# Pairing with a strand edge on a Maribacter SCP domain

An exposed strand edge offers backbone hydrogen bonds to almost any partner, so specific recognition must come from the side chains around it. On this SCP domain-containing protein from Maribacter, those surroundings mixed aromatic rings, amides and charges of both signs, all of which a 67-residue minibinder had to accommodate.

Target sequence: MRTINKMFYVLVLIAVQSCSKDTYVEMEEQSNLGFSVASNIQTTQENELFDLVNEHRLSLGLNELQFEITSYQQASEHNDYMISKGQISHTNFNTRAENISAKTGATDVTENVAKDYDTAAEAFEAWLDSPNHRKNLEGDYTHSALSILPDEEGELYFTQIFIR

Starting binder: MNYKVWIFVEAQPEDDPAPEMFFRIERVRAESAGEAAEEVLERYEKEMRREVKRGSFSIELEIEREE

The predicted pose of the binder on its target:
Amino acid sequence: MRTINKMFYVLVLIAVQSCSKDTYVEMEEQSNLGFSVASNIQTTQENELFDLVNEHRLSLGLNELQFEITSYQQASEHNDYMISKGQISHTNFNTRAENISAKTGATDVTENVAKDYDTAAEAFEAWLDSPNHRKNLEGDYTHSALSILPDEEGELYFTQIFIR
Amino acid sequence: MNYKVWIFVEAQPEDDPAPEMFFRIERVRAESAGEAAEEVLERYEKEMRREVKRGSFSIELEIEREE
């Protein structure tokens, strides 16, 4: 008789009809520089952190991540949620991932979250120091988006989404 | 029969406060939704047991027959 002390299985069987299609307006990105992805959409601080991630990836010989707008919208919405709760979480990740996949065709999605760092560099270093966050920064992805939003007291919340 | 499988994984290592969260879509040919689920679960469980040496993980599937 085997003792299973650390494993949980969740099986959900769903027989579903065809999904409804949702149409929404995407903002077109215009990039004047190759590494300034989404300079017209993401804020300066968001672009700084995005660039730090891509500089890190390039230093390891990995591909550069390209900006993706649906992921940005989802990251921003999740930041709003976390701000409303006063704590970070991955709550509703499954729904975020499904929304992104439905719109973009992505078959792989993950995310990093953080709060209470004052700068892009501090958040980046904190993610690098965490094995699971670092795994996402260095993962086999093609696109990404990053949202940074302040709460009412000015404390920053961070969500970065990676897709493939 | 073809099945579209949405795969949601959460892993919580004991030695890292940050969980691993990822989503994947696969398409699997099987005789039933249950057979598709078993095939996918077996592969992902094996991978997660290899990756999460100490800690816990969960795997959630959603399955839809394509036709």

Nothing was measured in a laboratory; all structures and outcomes were computed. In the starting model, the binder's second strand paired with target Thr107 and Val109. Each round mutated the parent sequence, meaning the best binder so far, and was judged against it.

## Round 1: E64S

Binder Glu64, on the third strand, had no steady target contact. The predicted binding outlook for E64S was neutral, and the parent stayed. Serine likewise found no lasting partner, although the pose shifted.

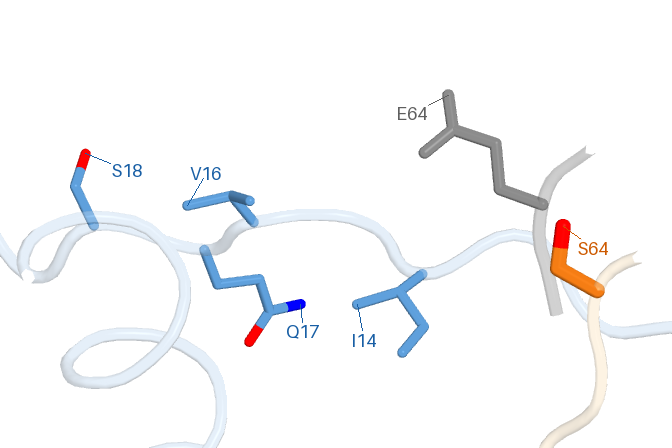
E64S near target Ile14, Val16 and Gln17, with the old side chain gray, the new one orange and target residues blue. These views use one predicted model apiece and draw its polar contacts as dashes; the text goes by what most predictions agree on, which may be fewer bonds.

## Round 2: M21L/R24K

Binder Met21 lay against target His90 and Phe93, while Arg24 formed a salt bridge with target Asp108. Owing to M21L/R24K, the modelled complex strengthened, and this became the parent sequence. Leucine and lysine reproduced the same contacts in a shifted pose, leaving the gain without an evident cause.

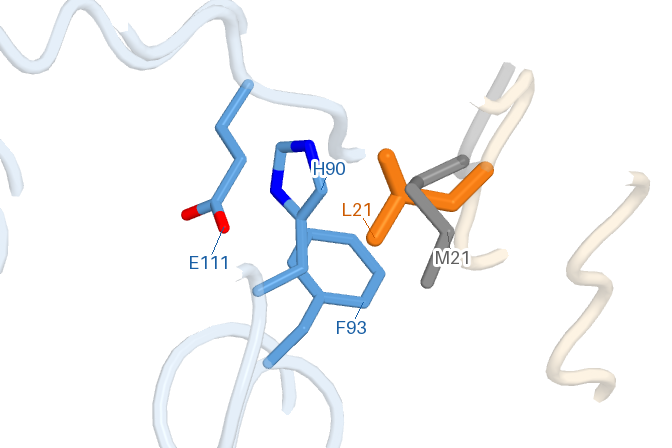
M21L beside target His90, Phe93 and Glu111.

## Round 3: E20Y/F23N

Binder Glu20 paired with target Lys135, and Phe23 nestled among target Phe93, Ala97, Ser101 and Val109. The E20Y/F23N variant was predicted to bind far worse and was dropped. Tyr20 lost the salt bridge, while Asn23 kept its backbone pairing but lost side-chain contact with Ser101 and Val109. A small amide probably suited this largely nonpolar patch poorly, though either mutation could have contributed.

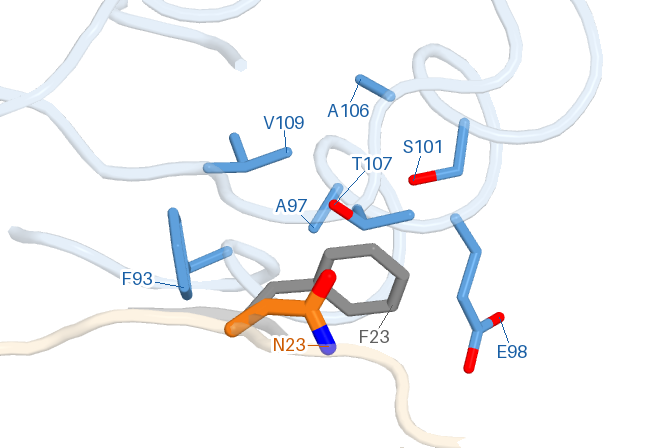
F23N among target Phe93, Ala97, Ser101 and Val109.

## Round 4: I63V

Binder Ile63 only grazed target residues Leu13 to Val16. Under I63V, predicted binding was essentially unaffected, so the parent stood. Val63 made a backbone hydrogen bond to target Leu13, apparently of little value.

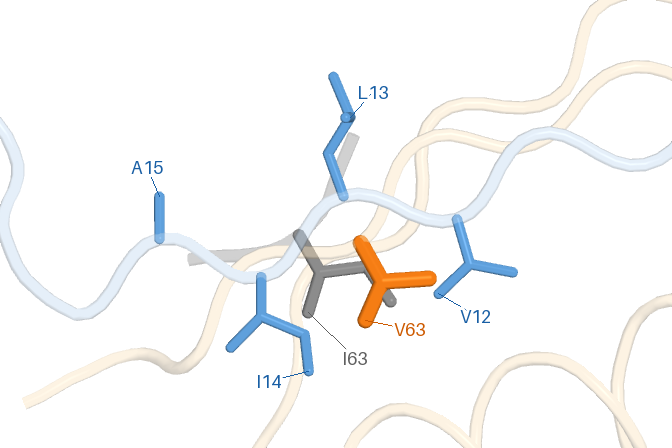
I63V near target Val12, Leu13, Ile14 and Ala15.

## Round 5: F8Y/E20K/L41E/E62I

Binder Phe8 rested on target Asn94 and Glu98, Glu20 paired with Lys135, Leu41 touched target Val10 and Val12, and Glu62 sat near the like-charged Glu98. The combination was computed to be strongly unfavorable for binding and was discarded. Tyr8 gained a hydrogen bond to Glu98 and Ile62 removed the repulsion, but Glu41 lost its contacts. Target Lys135 also lost its salt bridges to binder positions 20 and 51, which may have outweighed any benefit.

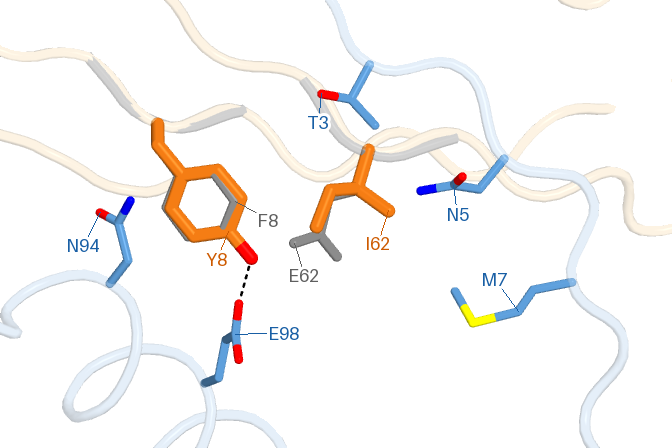
E62I and F8Y near target Asn94 and Glu98, with the old binder laid onto the new pose.

## Round 6: E20R

Binder Glu20 lay against target Asn132 and formed its salt bridge with Lys135. In this binder, E20R boosted predicted binding and was carried forward. Arginine gave up the bridge but packed along Asn132, Lys135 and Asn136, hydrogen-bonding to the last, while binder Pro13 settled against Asn132. Its length and hydrogen-bond donors plausibly suited this amide-rich surface.

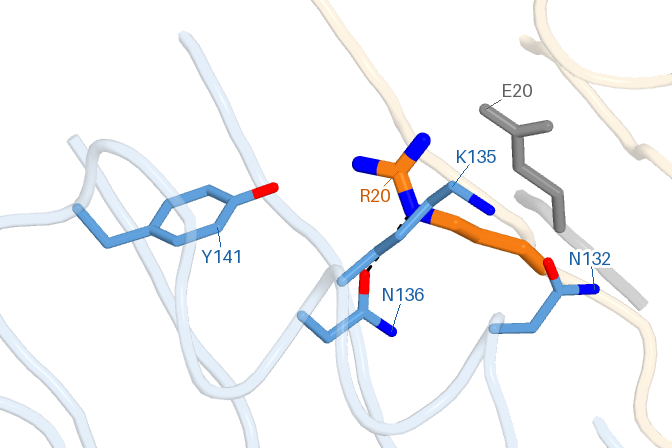
E20R beside target Asn132, Lys135, Asn136 and Tyr141.

## Round 7: A11E/A18H/R20E/R54W

Binder Ala11 brushed target Asn132, Ala18 hydrogen-bonded to it through the backbone and touched His133, Arg20 reached Asn136, and Arg54 had no steady partner. The predicted outlook for these four mutations was strongly negative, and none was kept. Glu20 still bonded to Asn136, but His18 and binder Asp16 no longer hydrogen-bonded to Asn132. The bulkier histidine may have dislodged the loop, although its effect was not isolated.

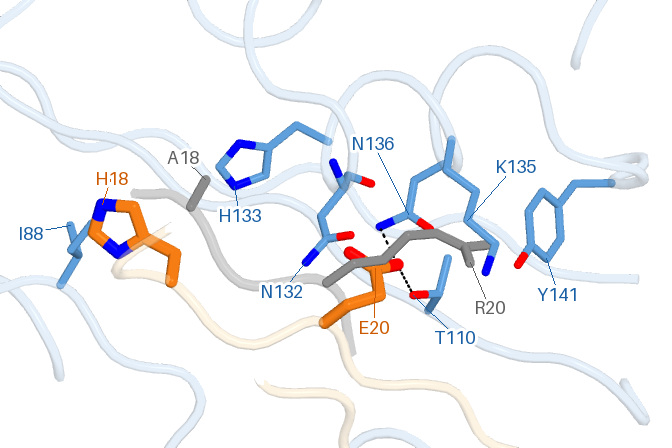
R20E and A18H near target Ile88, Asn132, His133 and Asn136.

## Round 8: L21M/I63V

Binder Leu21 covered target His90 and Phe93, and Ile63 skimmed target Val12 and Leu13. With L21M/I63V, the modelled complex stayed about as strong, so the parent was retained. Methionine made the same contacts as leucine, suggesting that either hydrophobic side chain served.

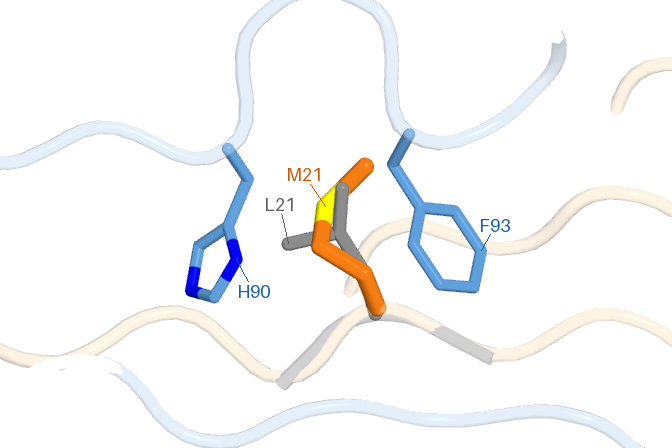
L21M against target His90 and Phe93.

## Round 9: F22L/E60R

Binder Phe22 lightly touched target Phe93, Val109 and Thr110, as Glu60 did target Asn94. The F22L/E60R variant was set aside, with weaker predicted binding. Both replacements remained marginal to the interface, so the contacts did not explain the decline.

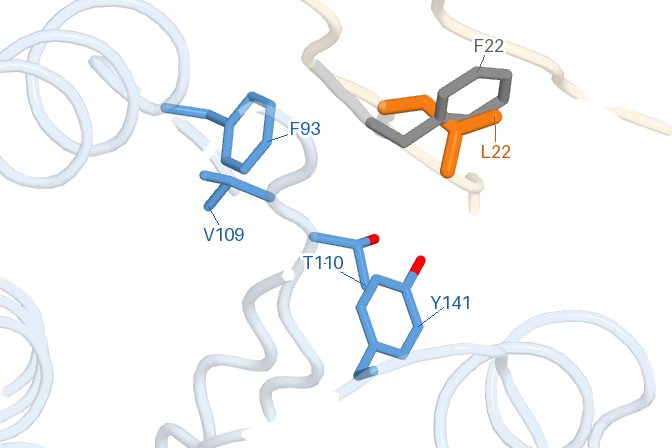
F22L near target Phe93, Val109, Thr110 and Tyr141.

## Round 10: F8L/K24D/E45V/K53Y

Binder Phe8 lay on target Asn94 and Glu98, Lys24 paired with Asp108, Glu45 touched target Met7, and Lys53 had no steady contact. Under these mutations, predicted binding was far worse, and they were rejected. The binder adopted a different pose, with Leu8 at target Asn132 and Asp24 at His90 and Val113. Repulsion between Asp24 and Asp108 could have encouraged the move, but four changes obscured the cause.

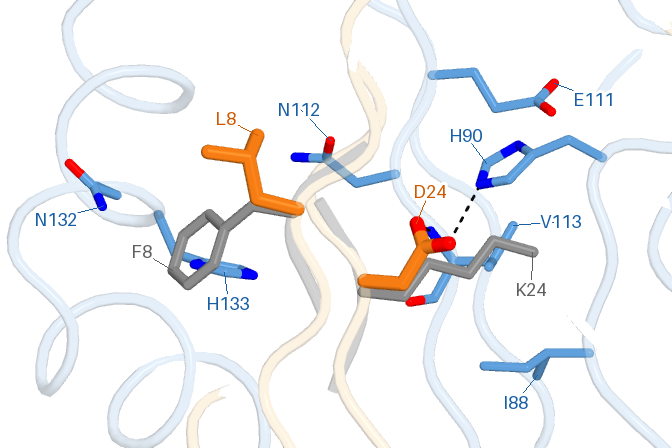
K24D and F8L near target His90, Val113, Asn132 and His133, with the old binder laid onto the new pose.

## Round 11: R20N/E51L/E64R/R65A

Binder Arg20 spanned target Asn132, Lys135 and Asn136, Glu51 touched Lys135, Glu64 grazed target Gln17, and Arg65 had no steady partner. This set was predicted to be unfavorable for binding and was not kept. Asn20 and Leu51 scarcely reached the target, and binder Asp16 lost its hydrogen bond to Ser130. Thinner contact around this target helix was a likely contributor.

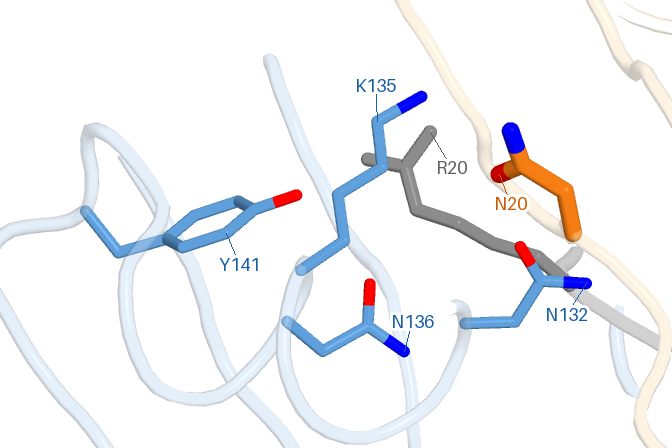
R20N near target Asn132, Lys135 and Asn136.

## Round 12: R20F/K24F

Binder Arg20 hydrogen-bonded to target Asn136, and Lys24 formed the salt bridge with Asp108. In this binder, R20F/K24F sharply reduced predicted binding, leaving the parent in place. The rings touched Asn132 and Asp108, respectively, but both polar bonds vanished, suggesting that bulk could not replace them.

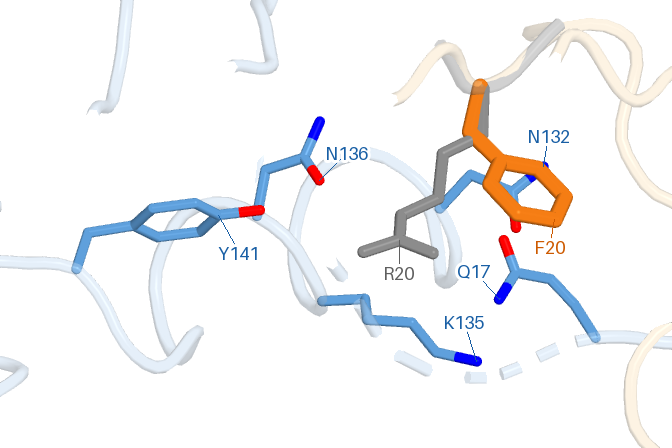
R20F near target Asn132, Lys135, Asn136 and Tyr141.

## Round 13: F8H/E64G

Binder Phe8 packed against target Asn94 and Glu98, while Glu64 barely met Gln17. The predicted outlook for F8H/E64G was negative, and the pair was dropped. His8 added hydrogen bonds to both of Phe8's partners. These may not have repaid the cost of desolvation, or glycine may have loosened the binder's third strand.

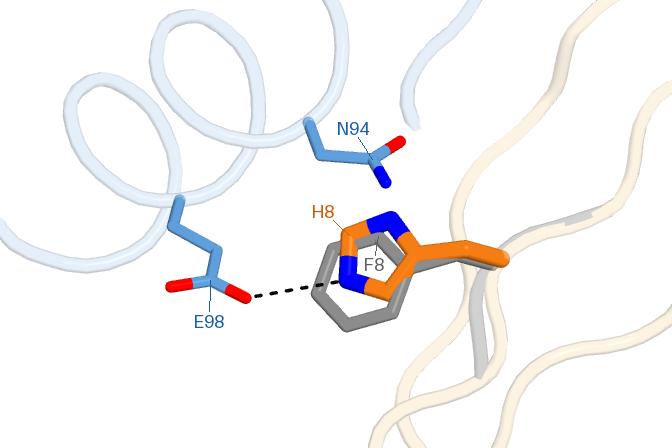
F8H against target Asn94 and Glu98.

## Round 14: F22S/L41P/K53Q/E64S

Binder Phe22, Leu41 and Glu64 made only glancing target contacts, and Lys53 no steady ones. Owing to these mutations, the modelled complex weakened, so the parent stayed. Pro41 gained contact with target Met7 and Tyr9, but proline probably strained the binder's helix. Phe22 had also been replaced in the ninth round, hinting at a supporting role for its ring.

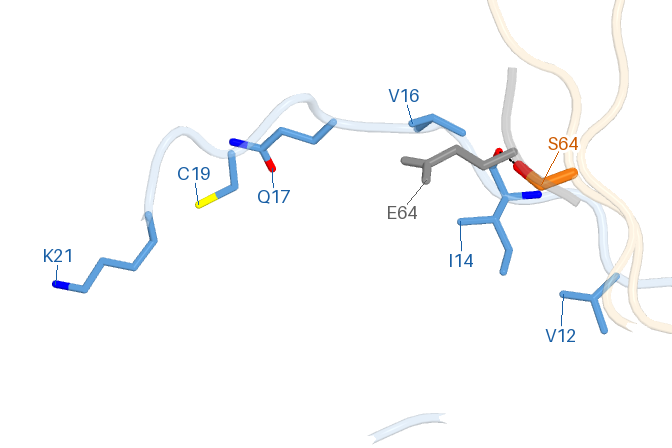
E64S near target Val12, Ile14, Val16 and Gln17.

## Round 15: K24R

Binder Lys24 was paired with target Asp108. The K24R variant brought no clear predicted gain or loss, and lysine stayed. Arginine preserved the salt bridge, so the charge seemed to matter more than its carrier. Neither of the second round's mutations had therefore proved individually necessary.

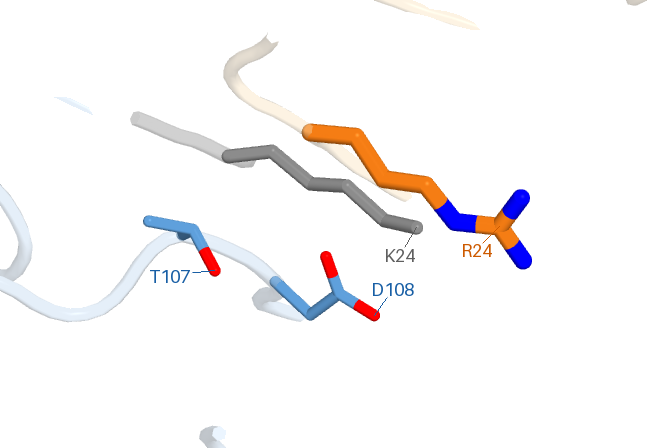
K24R beside target Thr107 and Asp108.

## Round 16: R54K/E67Q

Binder Arg54 and Glu67 sat in loops without steady target contacts. Under R54K/E67Q, predicted binding was about the same, and the parent was retained. Neither replacement engaged the target, consistent with that indifference.

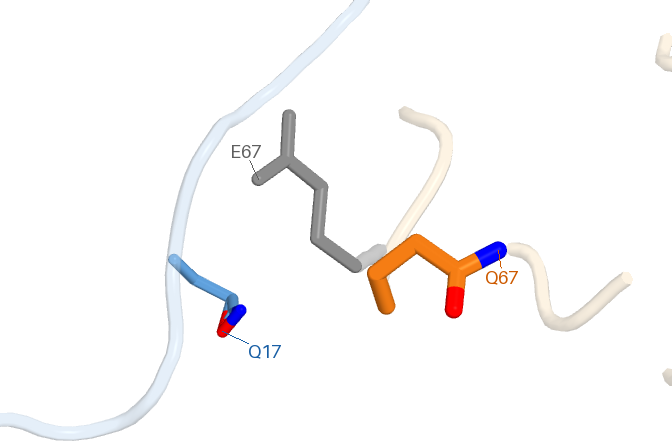
E67Q near target Gln17, with the old binder laid onto the new pose.

## Round 17: W6K/K53E/I63V/E67D

Binder Trp6, Lys53 and Glu67 had no steady target partners, and Ile63 brushed target Val12 and Leu13. The combination was computed to be favorable for binding and became the parent sequence. Lys6 formed a salt bridge with target Glu98, while the other three made no lasting contact. That bridge, to an acid also near binder Glu62, was the most plausible explanation, though W6K was never tried alone.

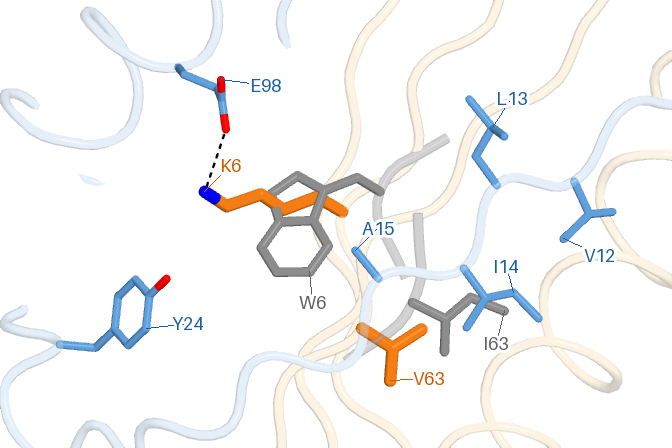
I63V and W6K, with target Val12, Leu13, Tyr24 and Glu98.

## Round 18: V63Q

Binder Val63 had no steady target contact. In this binder, V63Q greatly reduced predicted binding and was rejected. Glutamine made no contact either, and the pose shifted. Since isoleucine and valine had both been tolerated, the binder's own fold may have needed a hydrophobic, β-branched residue here.

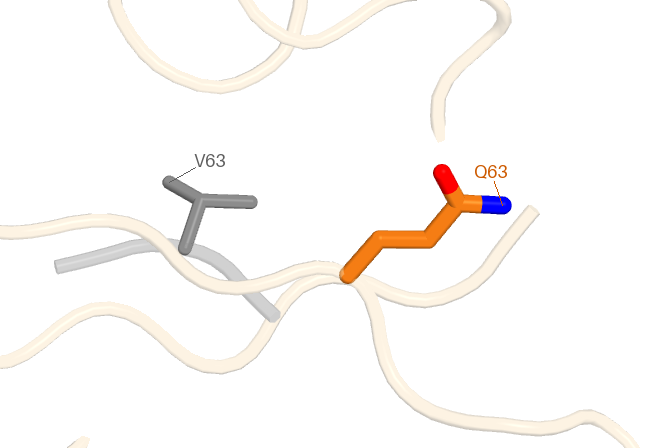
V63Q, with the old binder laid onto the new pose and no target residue close enough to be drawn.

## What the target asked of a binder

The best design came from round 17 and carried W6K/E20R/M21L/R24K/K53E/I63V/E67D. Its predicted binding was far better than that of the starting binder, with a confidently modelled interface.

Final binder: MNYKVKIFVEAQPEDDPAPRLFFKIERVRAESAGEAAEEVLERYEKEMRREVERGSFSIELEVERED

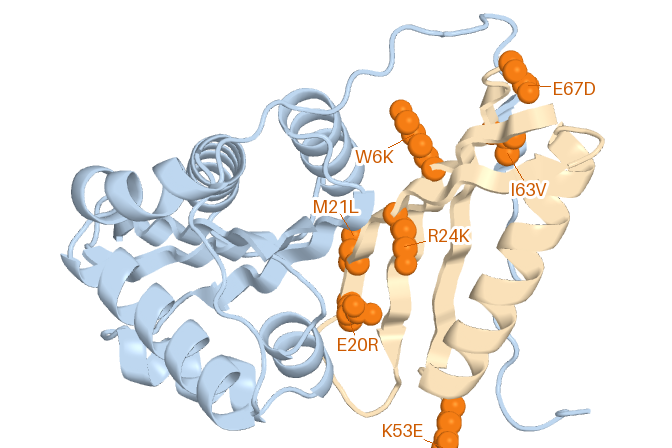
The whole final complex, with the target pale blue, the binder pale orange and side chains that differ from the start as orange spheres.

The predictions favored a binder strand paired with target Thr107 and Val109 through positions 25 and 23. Along it, they favored Phe23 in the patch around target Phe93 and Ala97, leucine or methionine at 21 over His90, lysine or arginine at 24 opposite Asp108, and Arg20 along Asn132, Lys135 and Asn136. On the flanks, the preferred design held binder Asp16 and Ala18 against target Asn132, Glu51 against Lys135, and Phe8 and Lys6 beside Glu98.

Designs fared worse with a small polar residue at binder position 23, an acid or ring at 24, replacements for Phe8, Arg20 or Phe22, or proline in the helix, although all of these came with other mutations. The clearest single warning was glutamine at 63, where a residue with no steady target contact still mattered greatly to predicted binding.